User: The target is an Activator of Hsp90 ATPase homologue 1/2-like C-terminal domain-containing protein from bacteria.

Target sequence: MTDATLTKTIFINAAPERVWTYLVEPEKLARWFHESDKLLDAGQDYALLRENKGKPDPKMCWGRVLVSEPPHRLVYTFTHAFLGGHETEVAWQLEEAFGGTKLTLVHSGFEAFTGDVFDMLTSHDKGWDQHFTRLRVVAS

Starting minibinder, 77 residues: MTEKEKLKKYQKKYTYEGLKATLELLFFLKELFEDFLANPEELSEEALRFVESLYKDKKERIAELEEIKKIFDRARQ

A model of the two together, with the target as the first chain:
């Protein structure tokens, strides 16, 4: 079975504690990713909000925080309306590395998408690359 | 190629529900890019080109899949 998992590793010129705040705090998430409706913490249901809040449904995606171990590990489920109730999983790992942070993303579970999984993979692959360009800037 | 032949060809790659799900994904992405493009002055020149390229790609993919979906729709009459 082919594994539909995206893995990305980047290095950020900031301590893990600072990078962590950009993964969990709503206004900091808004600077590189999407604003969340609350602080991301274990056991919380969360949503990421659309840029155009005038639309009838302000949620872009949503899920539940499964693990929050600051400043090193954050895991949450991640779904959209078009996934028919299936959830993907986003796992973040932060490690001190050479005076900064080695940040690893693992985003898994796309194989359950009933549509074209390759469209799903490539869209998220490109989307994460764009987000990470901004994250390196704002968190450094 | 007849409608039946086209349907057989596409059924090798797509289901009707899969086409609908993929179009939902693509329309979501199209709207996301339209939101960014509504405020182009907030993007660097490089970011703007990148978003415009992605938007064009998604519009083309939508058009392709909508034509295929029409074949499935007609077969379900």
């Amino acid at each position: 079975m082919t594994d539909a998992t995206l893995t990305k590793t980047i290095f950020i010129n900031a301590a893990p504690e600072r990078v962590w705040t950009y993964l969990v705090e709503p206004e900091k998430l808004a600077r590189w990713f999407h604003e969340s409706d609350k602080l991301l913490d274990a056991g919380q249901d969360y949503a990421l909000l659309r840029e155009n809040k005038g639309k009838p449904d302000p949620k872009m995606c949503w899920g539940r925080v499964l693990v929050s171990e600051p400043p090193h590990r954050l895991v949450y489920t991640f779904t959209h309306a078009f996934l028919g109730g299936h959830e993907t999983e986003v796992a973040w790992q932060l490690e001190e590395a050479f005076g900064g942070t080695k940040l690893t993303l693992v985003h898994s579970g796309f194989e359950a998408f009933t549509g074209d999984v390759f469209d799903m993979l490539t869209s998220h692959d490109k989307g994460w690359d764009q987000h990470f360009t901004r994250l390196r800037v704002v968190a450094s | 190629m007849t409608e039946k032949e086209k349907l057989k060809k596409y059924q090798k790659k797509y289901t009707y529900e899969g086409l609908k799900a993929t179009l939902e994904l693509l329309f979501f992405l199209k709207e996301l890019f339209e939101d960014f493009l509504a405020n182009p002055e907030e993007l660097s020149e490089e970011a703007l080109r990148f978003v415009e390229s992605l938007y064009k790609d998604k519009k083309e993919r939508i058009a392709e899949l909508e034509e295929i979906k029409k074949i499935f729709d007609r077969a379900r009459q």

Where do they meet?

Model: All structures and binding outcomes here are computed, not measured. The binder's second helix lies against a largely hydrophobic patch formed by target M60, H80, F82, F113 and M120, near the charged R50, D116 and D119. Its third helix runs along target S123, K126 and Q130. Each round is compared with the template, the best design so far.

User: What does L29F do in the second helix?

Model: Predicted binding is much stronger. Leucine only grazes target S123, whereas phenylalanine rests against S123 and H124, and binder V51 gains contact with target Q130. The larger ring probably fills space that leucine leaves open. L29F enters the template.

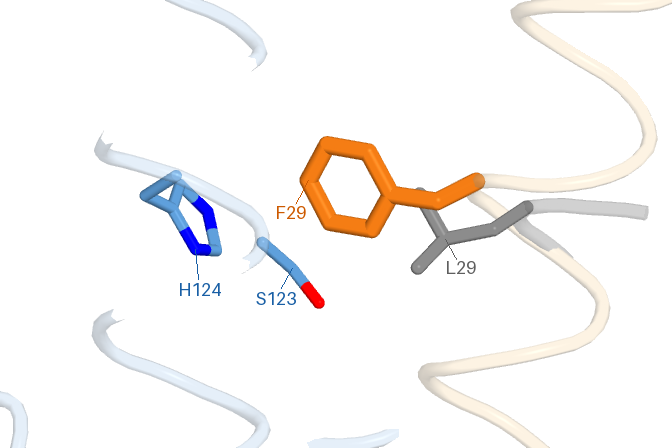
L29F beside target S123 and H124, with the old side chain gray, the new one orange and target residues blue. The close-ups each come from a single predicted structure, whose polar contacts are dashed; the description keeps to bonds found in a majority of the models.

User: And V51H, in the third helix?

Model: The predicted effect is neutral. Either side chain touches target Q130, and added packing between binder K58 and target S123 brings no evident benefit. The template keeps valine.

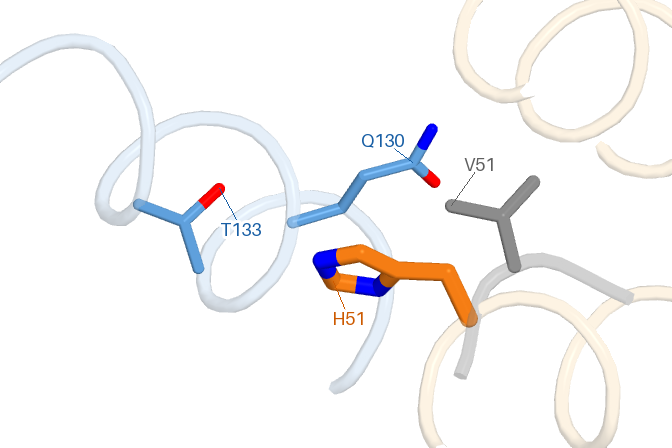
V51H with target Q130 and T133.

User: What about A47E and F50M together, on that helix?

Model: The pair is computed to be favorable. Alanine has no stable contact, but glutamate lies against target Q130 and R134, hydrogen bonding to the former and forming a salt bridge with the latter. Methionine keeps phenylalanine's contact with target D129 and adds Q130 and T133. Both substitutions are carried forward, though neither can be credited alone.

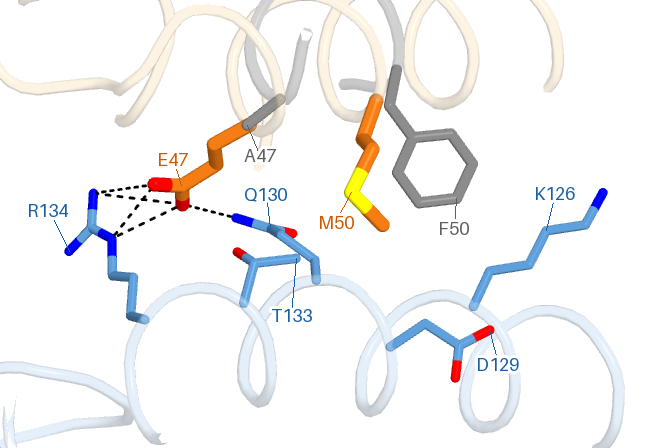
A47E and F50M with target K126, D129, Q130, T133 and R134.

User: How does L25N fare in the second helix?

Model: It is far less likely to bind, by the model. Leucine nestles among target F82, F113, D119 and M120, while the asparagine variant cannot be placed reliably. A polar amide presumably suits this greasy pocket poorly. Leucine stays.

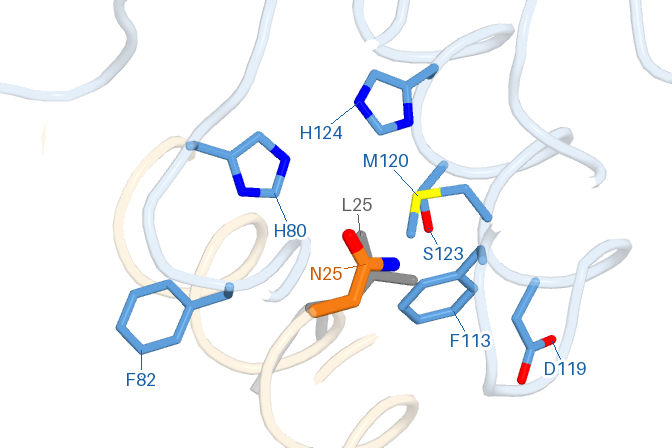
L25N with target H80, F82, F113, D119, M120, S123 and H124.

User: What happens with D35E, further along?

Model: Predicted binding is about the same. Both acids form a salt bridge with target R50, suggesting that either length can present the charge. The template retains D35.

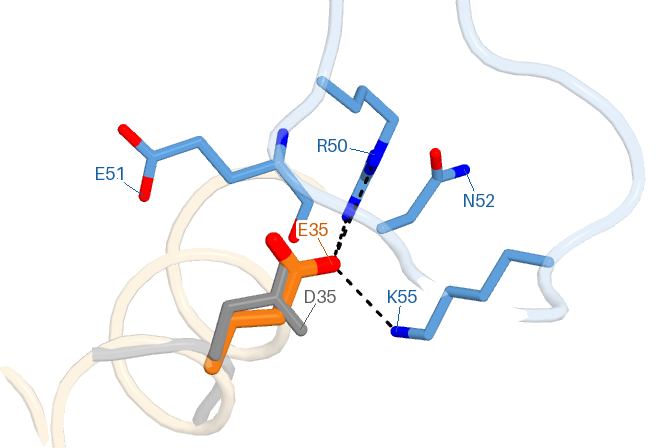
D35E with target R50, E51, N52 and K55.

User: And M50H?

Model: This is expected to be a weaker binder, so methionine stays. It spans target D129, Q130 and T133, whereas histidine only brushes Q130. Binder E47 also shifts toward target T133, losing its hydrogen bond to Q130 and its packing against Q130 and R134. New contacts from binder L32 and F36 to target H131 apparently fail to compensate. A flexible chain may follow this helical surface better than a polar ring.

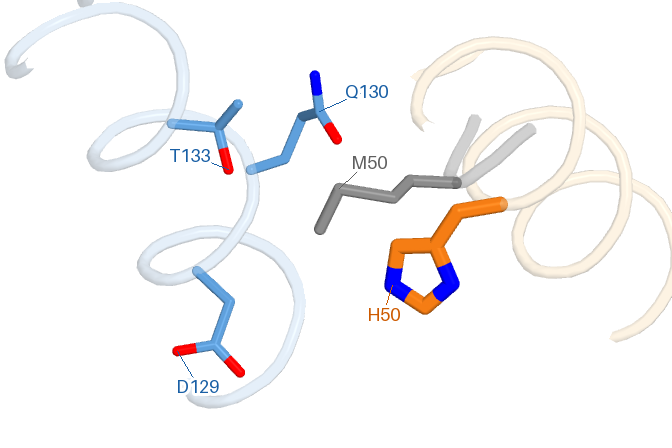
M50H with target D129, Q130 and T133.

User: What does T22M do in the second helix?

Model: The predicted effect is strongly negative. Threonine hydrogen bonds to the backbone of target D116 and sits against D116 and D119. With methionine, no dependable bound arrangement emerges. The missing hydroxyl, the added bulk or both could be responsible. T22 remains.

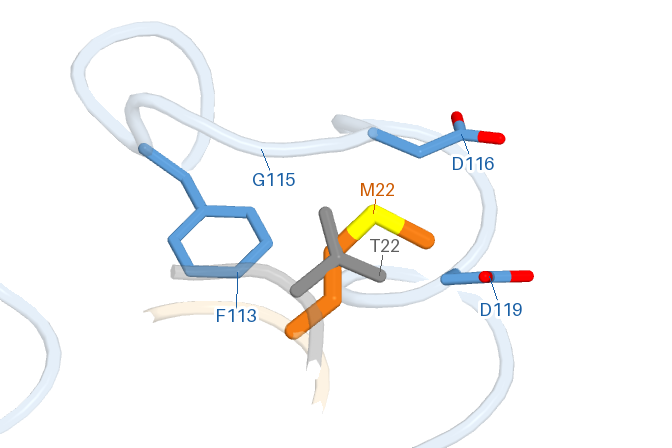
T22M with target F113, G115, D116 and D119.

User: How about L25F?

Model: Predicted binding is weaker. Phenylalanine keeps leucine's partners and adds target S123. Elsewhere, binder E24 meets target F82, while binder F36 loses target Q130. The ring may be large enough to nudge the helix out of its preferred position. The template is unchanged.

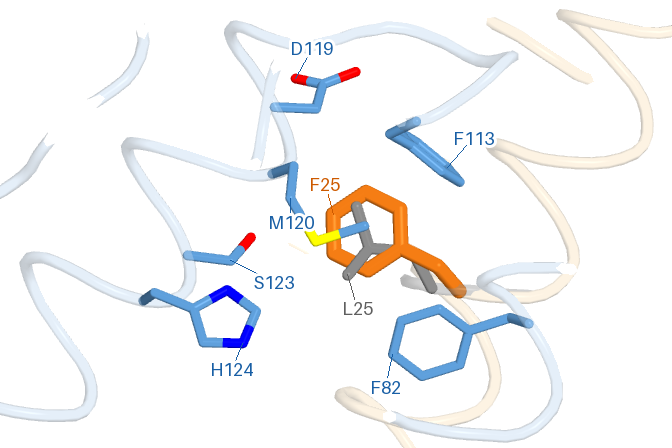
L25F with target F82, F113, D119, M120, S123 and H124.

User: What comes of F36D, late in the second helix?

Model: The variant is expected to be a stronger binder. Phenylalanine leans on target Q130 and R134, but aspartate makes a hydrogen bond to Q130 and a salt bridge with R134. An acid seems a better match for this polar, positively charged spot. F36D joins the template.

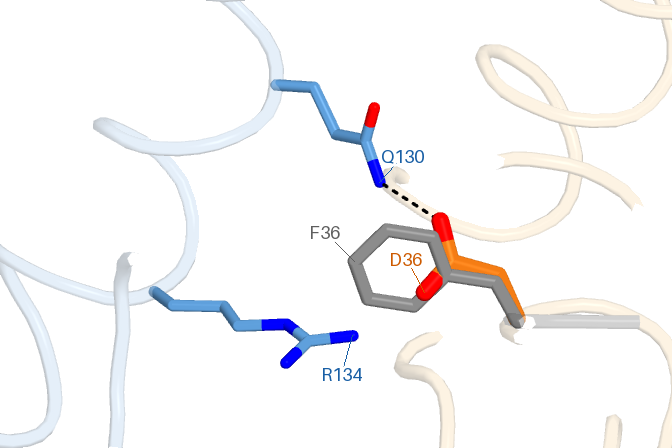
F36D with target Q130 and R134.

User: And L25W?

Model: It is computed to be highly unfavorable and is not kept. Tryptophan touches leucine's partners plus target S123, while binder L26 loses contact with target D119. As with phenylalanine, crowding is a plausible cause: reaching more residues need not mean fitting better.

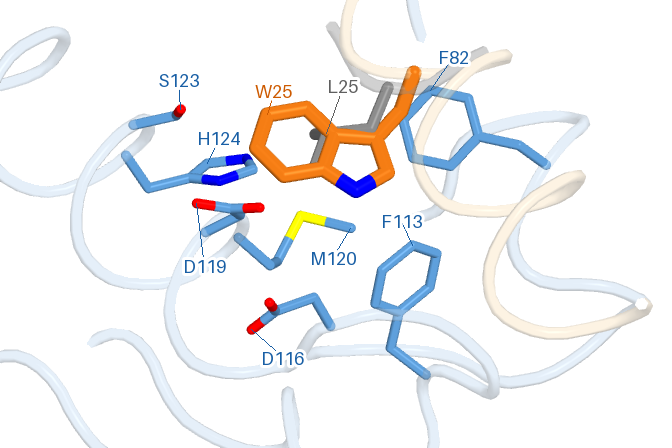
L25W with target F82, F113, D116, D119, M120, S123 and H124.

User: What does D57E do in the third helix?

Model: The variant is about as likely to bind, by the model. Aspartate has no lasting contact, while the longer glutamate forms a salt bridge with target K126. Competition from water may leave that pairing worth little. D57 stays.

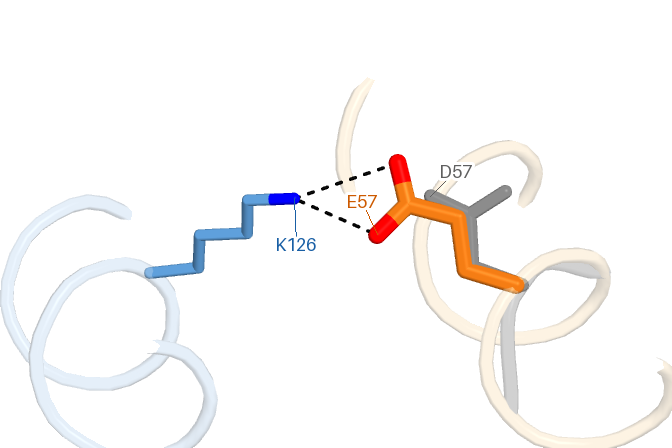
D57E with target K126.

User: How does L25I compare with the template?

Model: Its predicted effect is negative. Isoleucine still meets target F82, F113 and M120 but loses D119. Since it matches leucine in size, its branching near the backbone probably fits less well. Leucine is retained.

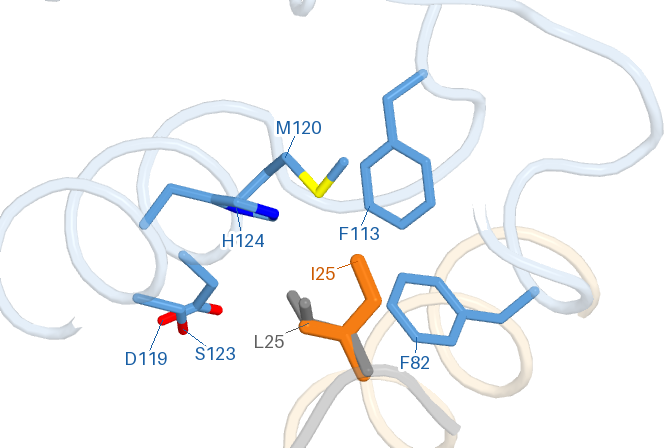
L25I with target F82, F113, D119, M120, S123 and H124.

User: And A21L, one helical turn earlier?

Model: Expected binding is essentially unchanged. Alanine touches target F113, and leucine reaches F82 as well. There appears to be room for a larger group but little reward, so alanine stays.

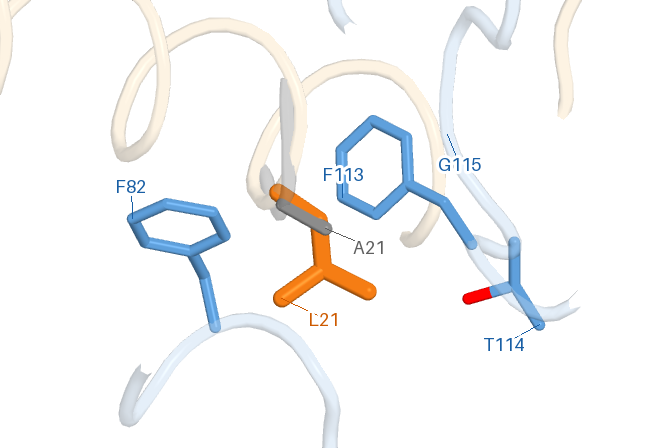
A21L with target F82, F113, T114 and G115.

User: What about T22V?

Model: This substitution is computed to be unfavorable and is dropped. Valine contacts target F113 and G115 as well as D116 and D119, but the hydrogen bond to the D116 backbone disappears. Binder L26 also loses target D119. Valine resembles threonine in shape, which points to the hydroxyl as the useful feature.

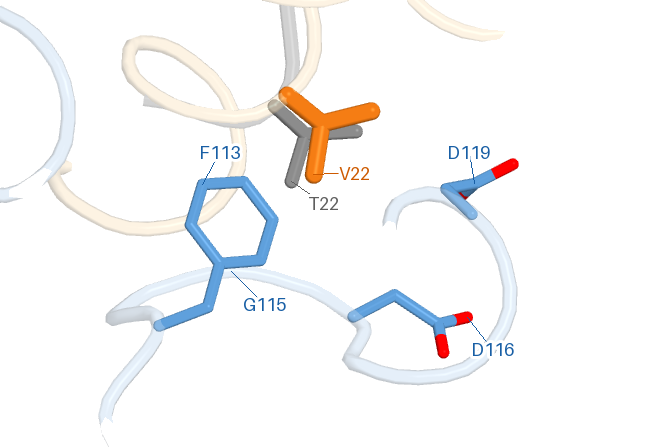
T22V with target F113, G115, D116 and D119.

User: How does the round with L25M go?

Model: Predicted binding holds level. Methionine reaches the same target residues as leucine, although binder L26 loses target D119. A flexible hydrophobic chain of similar size can apparently adapt to the pocket. The template keeps leucine.

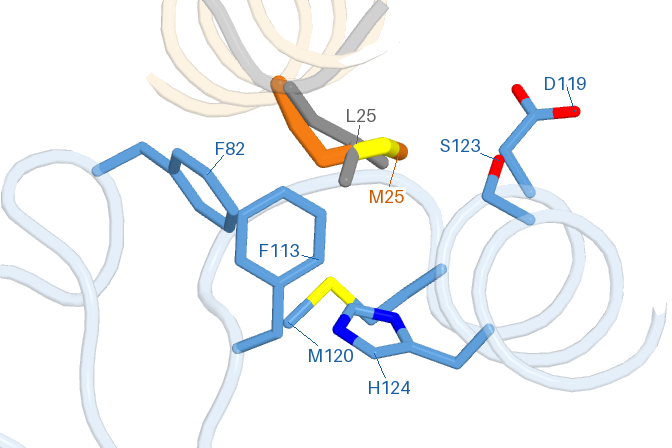
L25M with target F82, F113, D119, M120, S123 and H124.

User: What if F33W in the second helix is paired with K58I in the third?

Model: Together they are computed to be neutral. Phenylalanine only skims target Q130, and tryptophan hydrogen bonds to it. Isoleucine gives up lysine's hydrogen bond to target S123 without finding a steady partner, and binder L26 loses target D119. Gains and losses may cancel, or each may matter little. Neither substitution is kept.

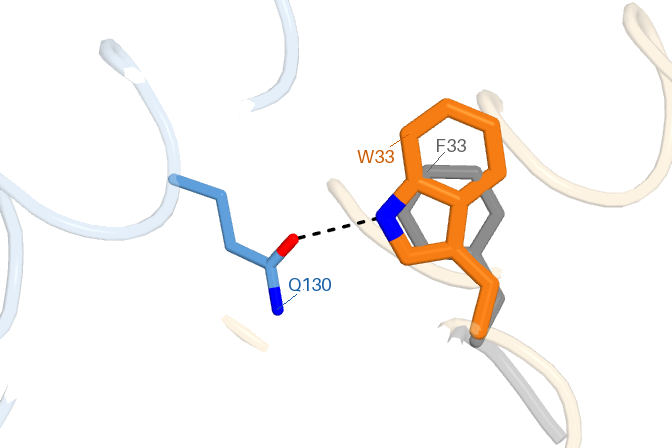
F33W with target Q130.

User: And E47L?

Model: This is expected to be a much weaker binder. Glutamate has its hydrogen bond to target Q130 and salt bridge with R134. Leucine can form neither, and the variant has no convincing placement on the target. Those polar interactions likely anchor this end of the interface, and E47 stays.

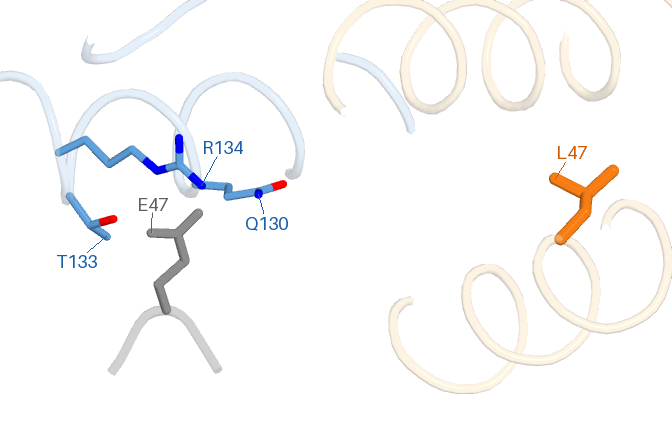
E47L, laid onto the template's pose, with target Q130, T133 and R134.

User: What does T22S do?

Model: The predicted effect is negligible. Serine loses threonine's packing against target D116 and D119 but preserves the hydrogen bond to the D116 backbone. Alongside valine and methionine, this suggests that the hydroxyl matters more than the packing. Threonine remains in the template.

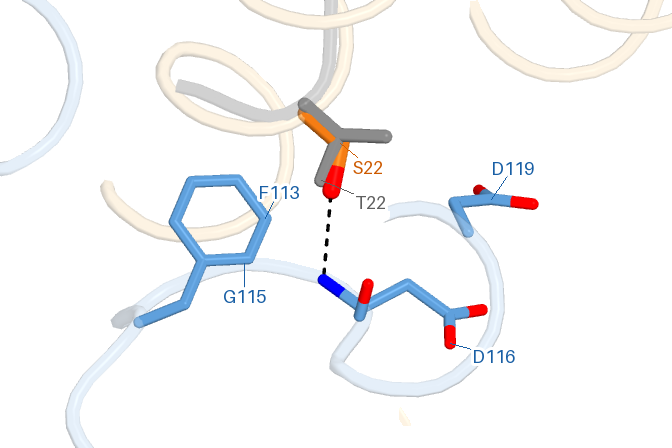
T22S with target F113, G115, D116 and D119.

User: Which design is best overall?

Model: It is the template carrying L29F, F36D, A47E and F50M, with a confidently modelled interface and much stronger predicted binding than the start.

Its sequence: MTEKEKLKKYQKKYTYEGLKATLELLFFFKELFEDDLANPEELSEEELRMVESLYKDKKERIAELEEIKKIFDRARQ

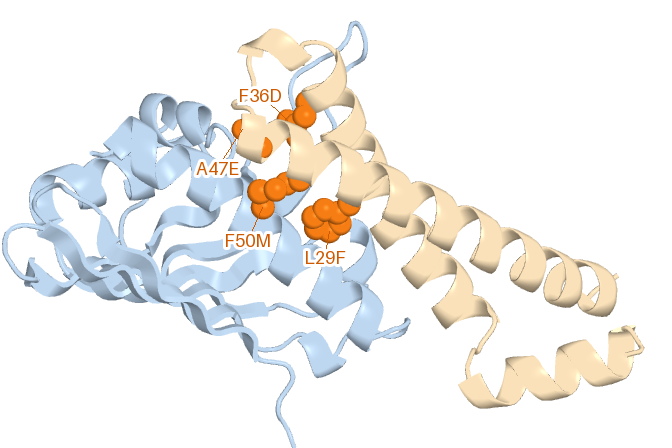
The whole final complex, with the target pale blue, the binder pale orange and side chains that differ from the start as orange spheres.

User: What does this target want from a binder?

Model: The predictions favor a closely fitted hydrophobic center with polar anchors on either side. In the center, they prefer leucine or methionine at binder position 25, against target F82, F113 and M120, and phenylalanine at 29, against target S123 and H124. On one side, they favor a small hydroxyl-bearing residue at 22 for the backbone of target D116. On the other, they favor acids at 36 and 47 for target Q130 and R134, with methionine preferred over histidine at 50.

Binder F28 also lies on the hydrophobic patch, while E31 pairs with target R50 and binder R61 with target D116 and D119, though no round tests these positions.

The predictions argue against asparagine, aromatic rings or isoleucine at 25, losing the hydroxyl at 22, and replacing the acid at 47 with leucine. Extra contacts from positions 21 and 57 bring no computed gain, so matching shape and chemistry at the anchors appears to count for more than simply touching more of the target.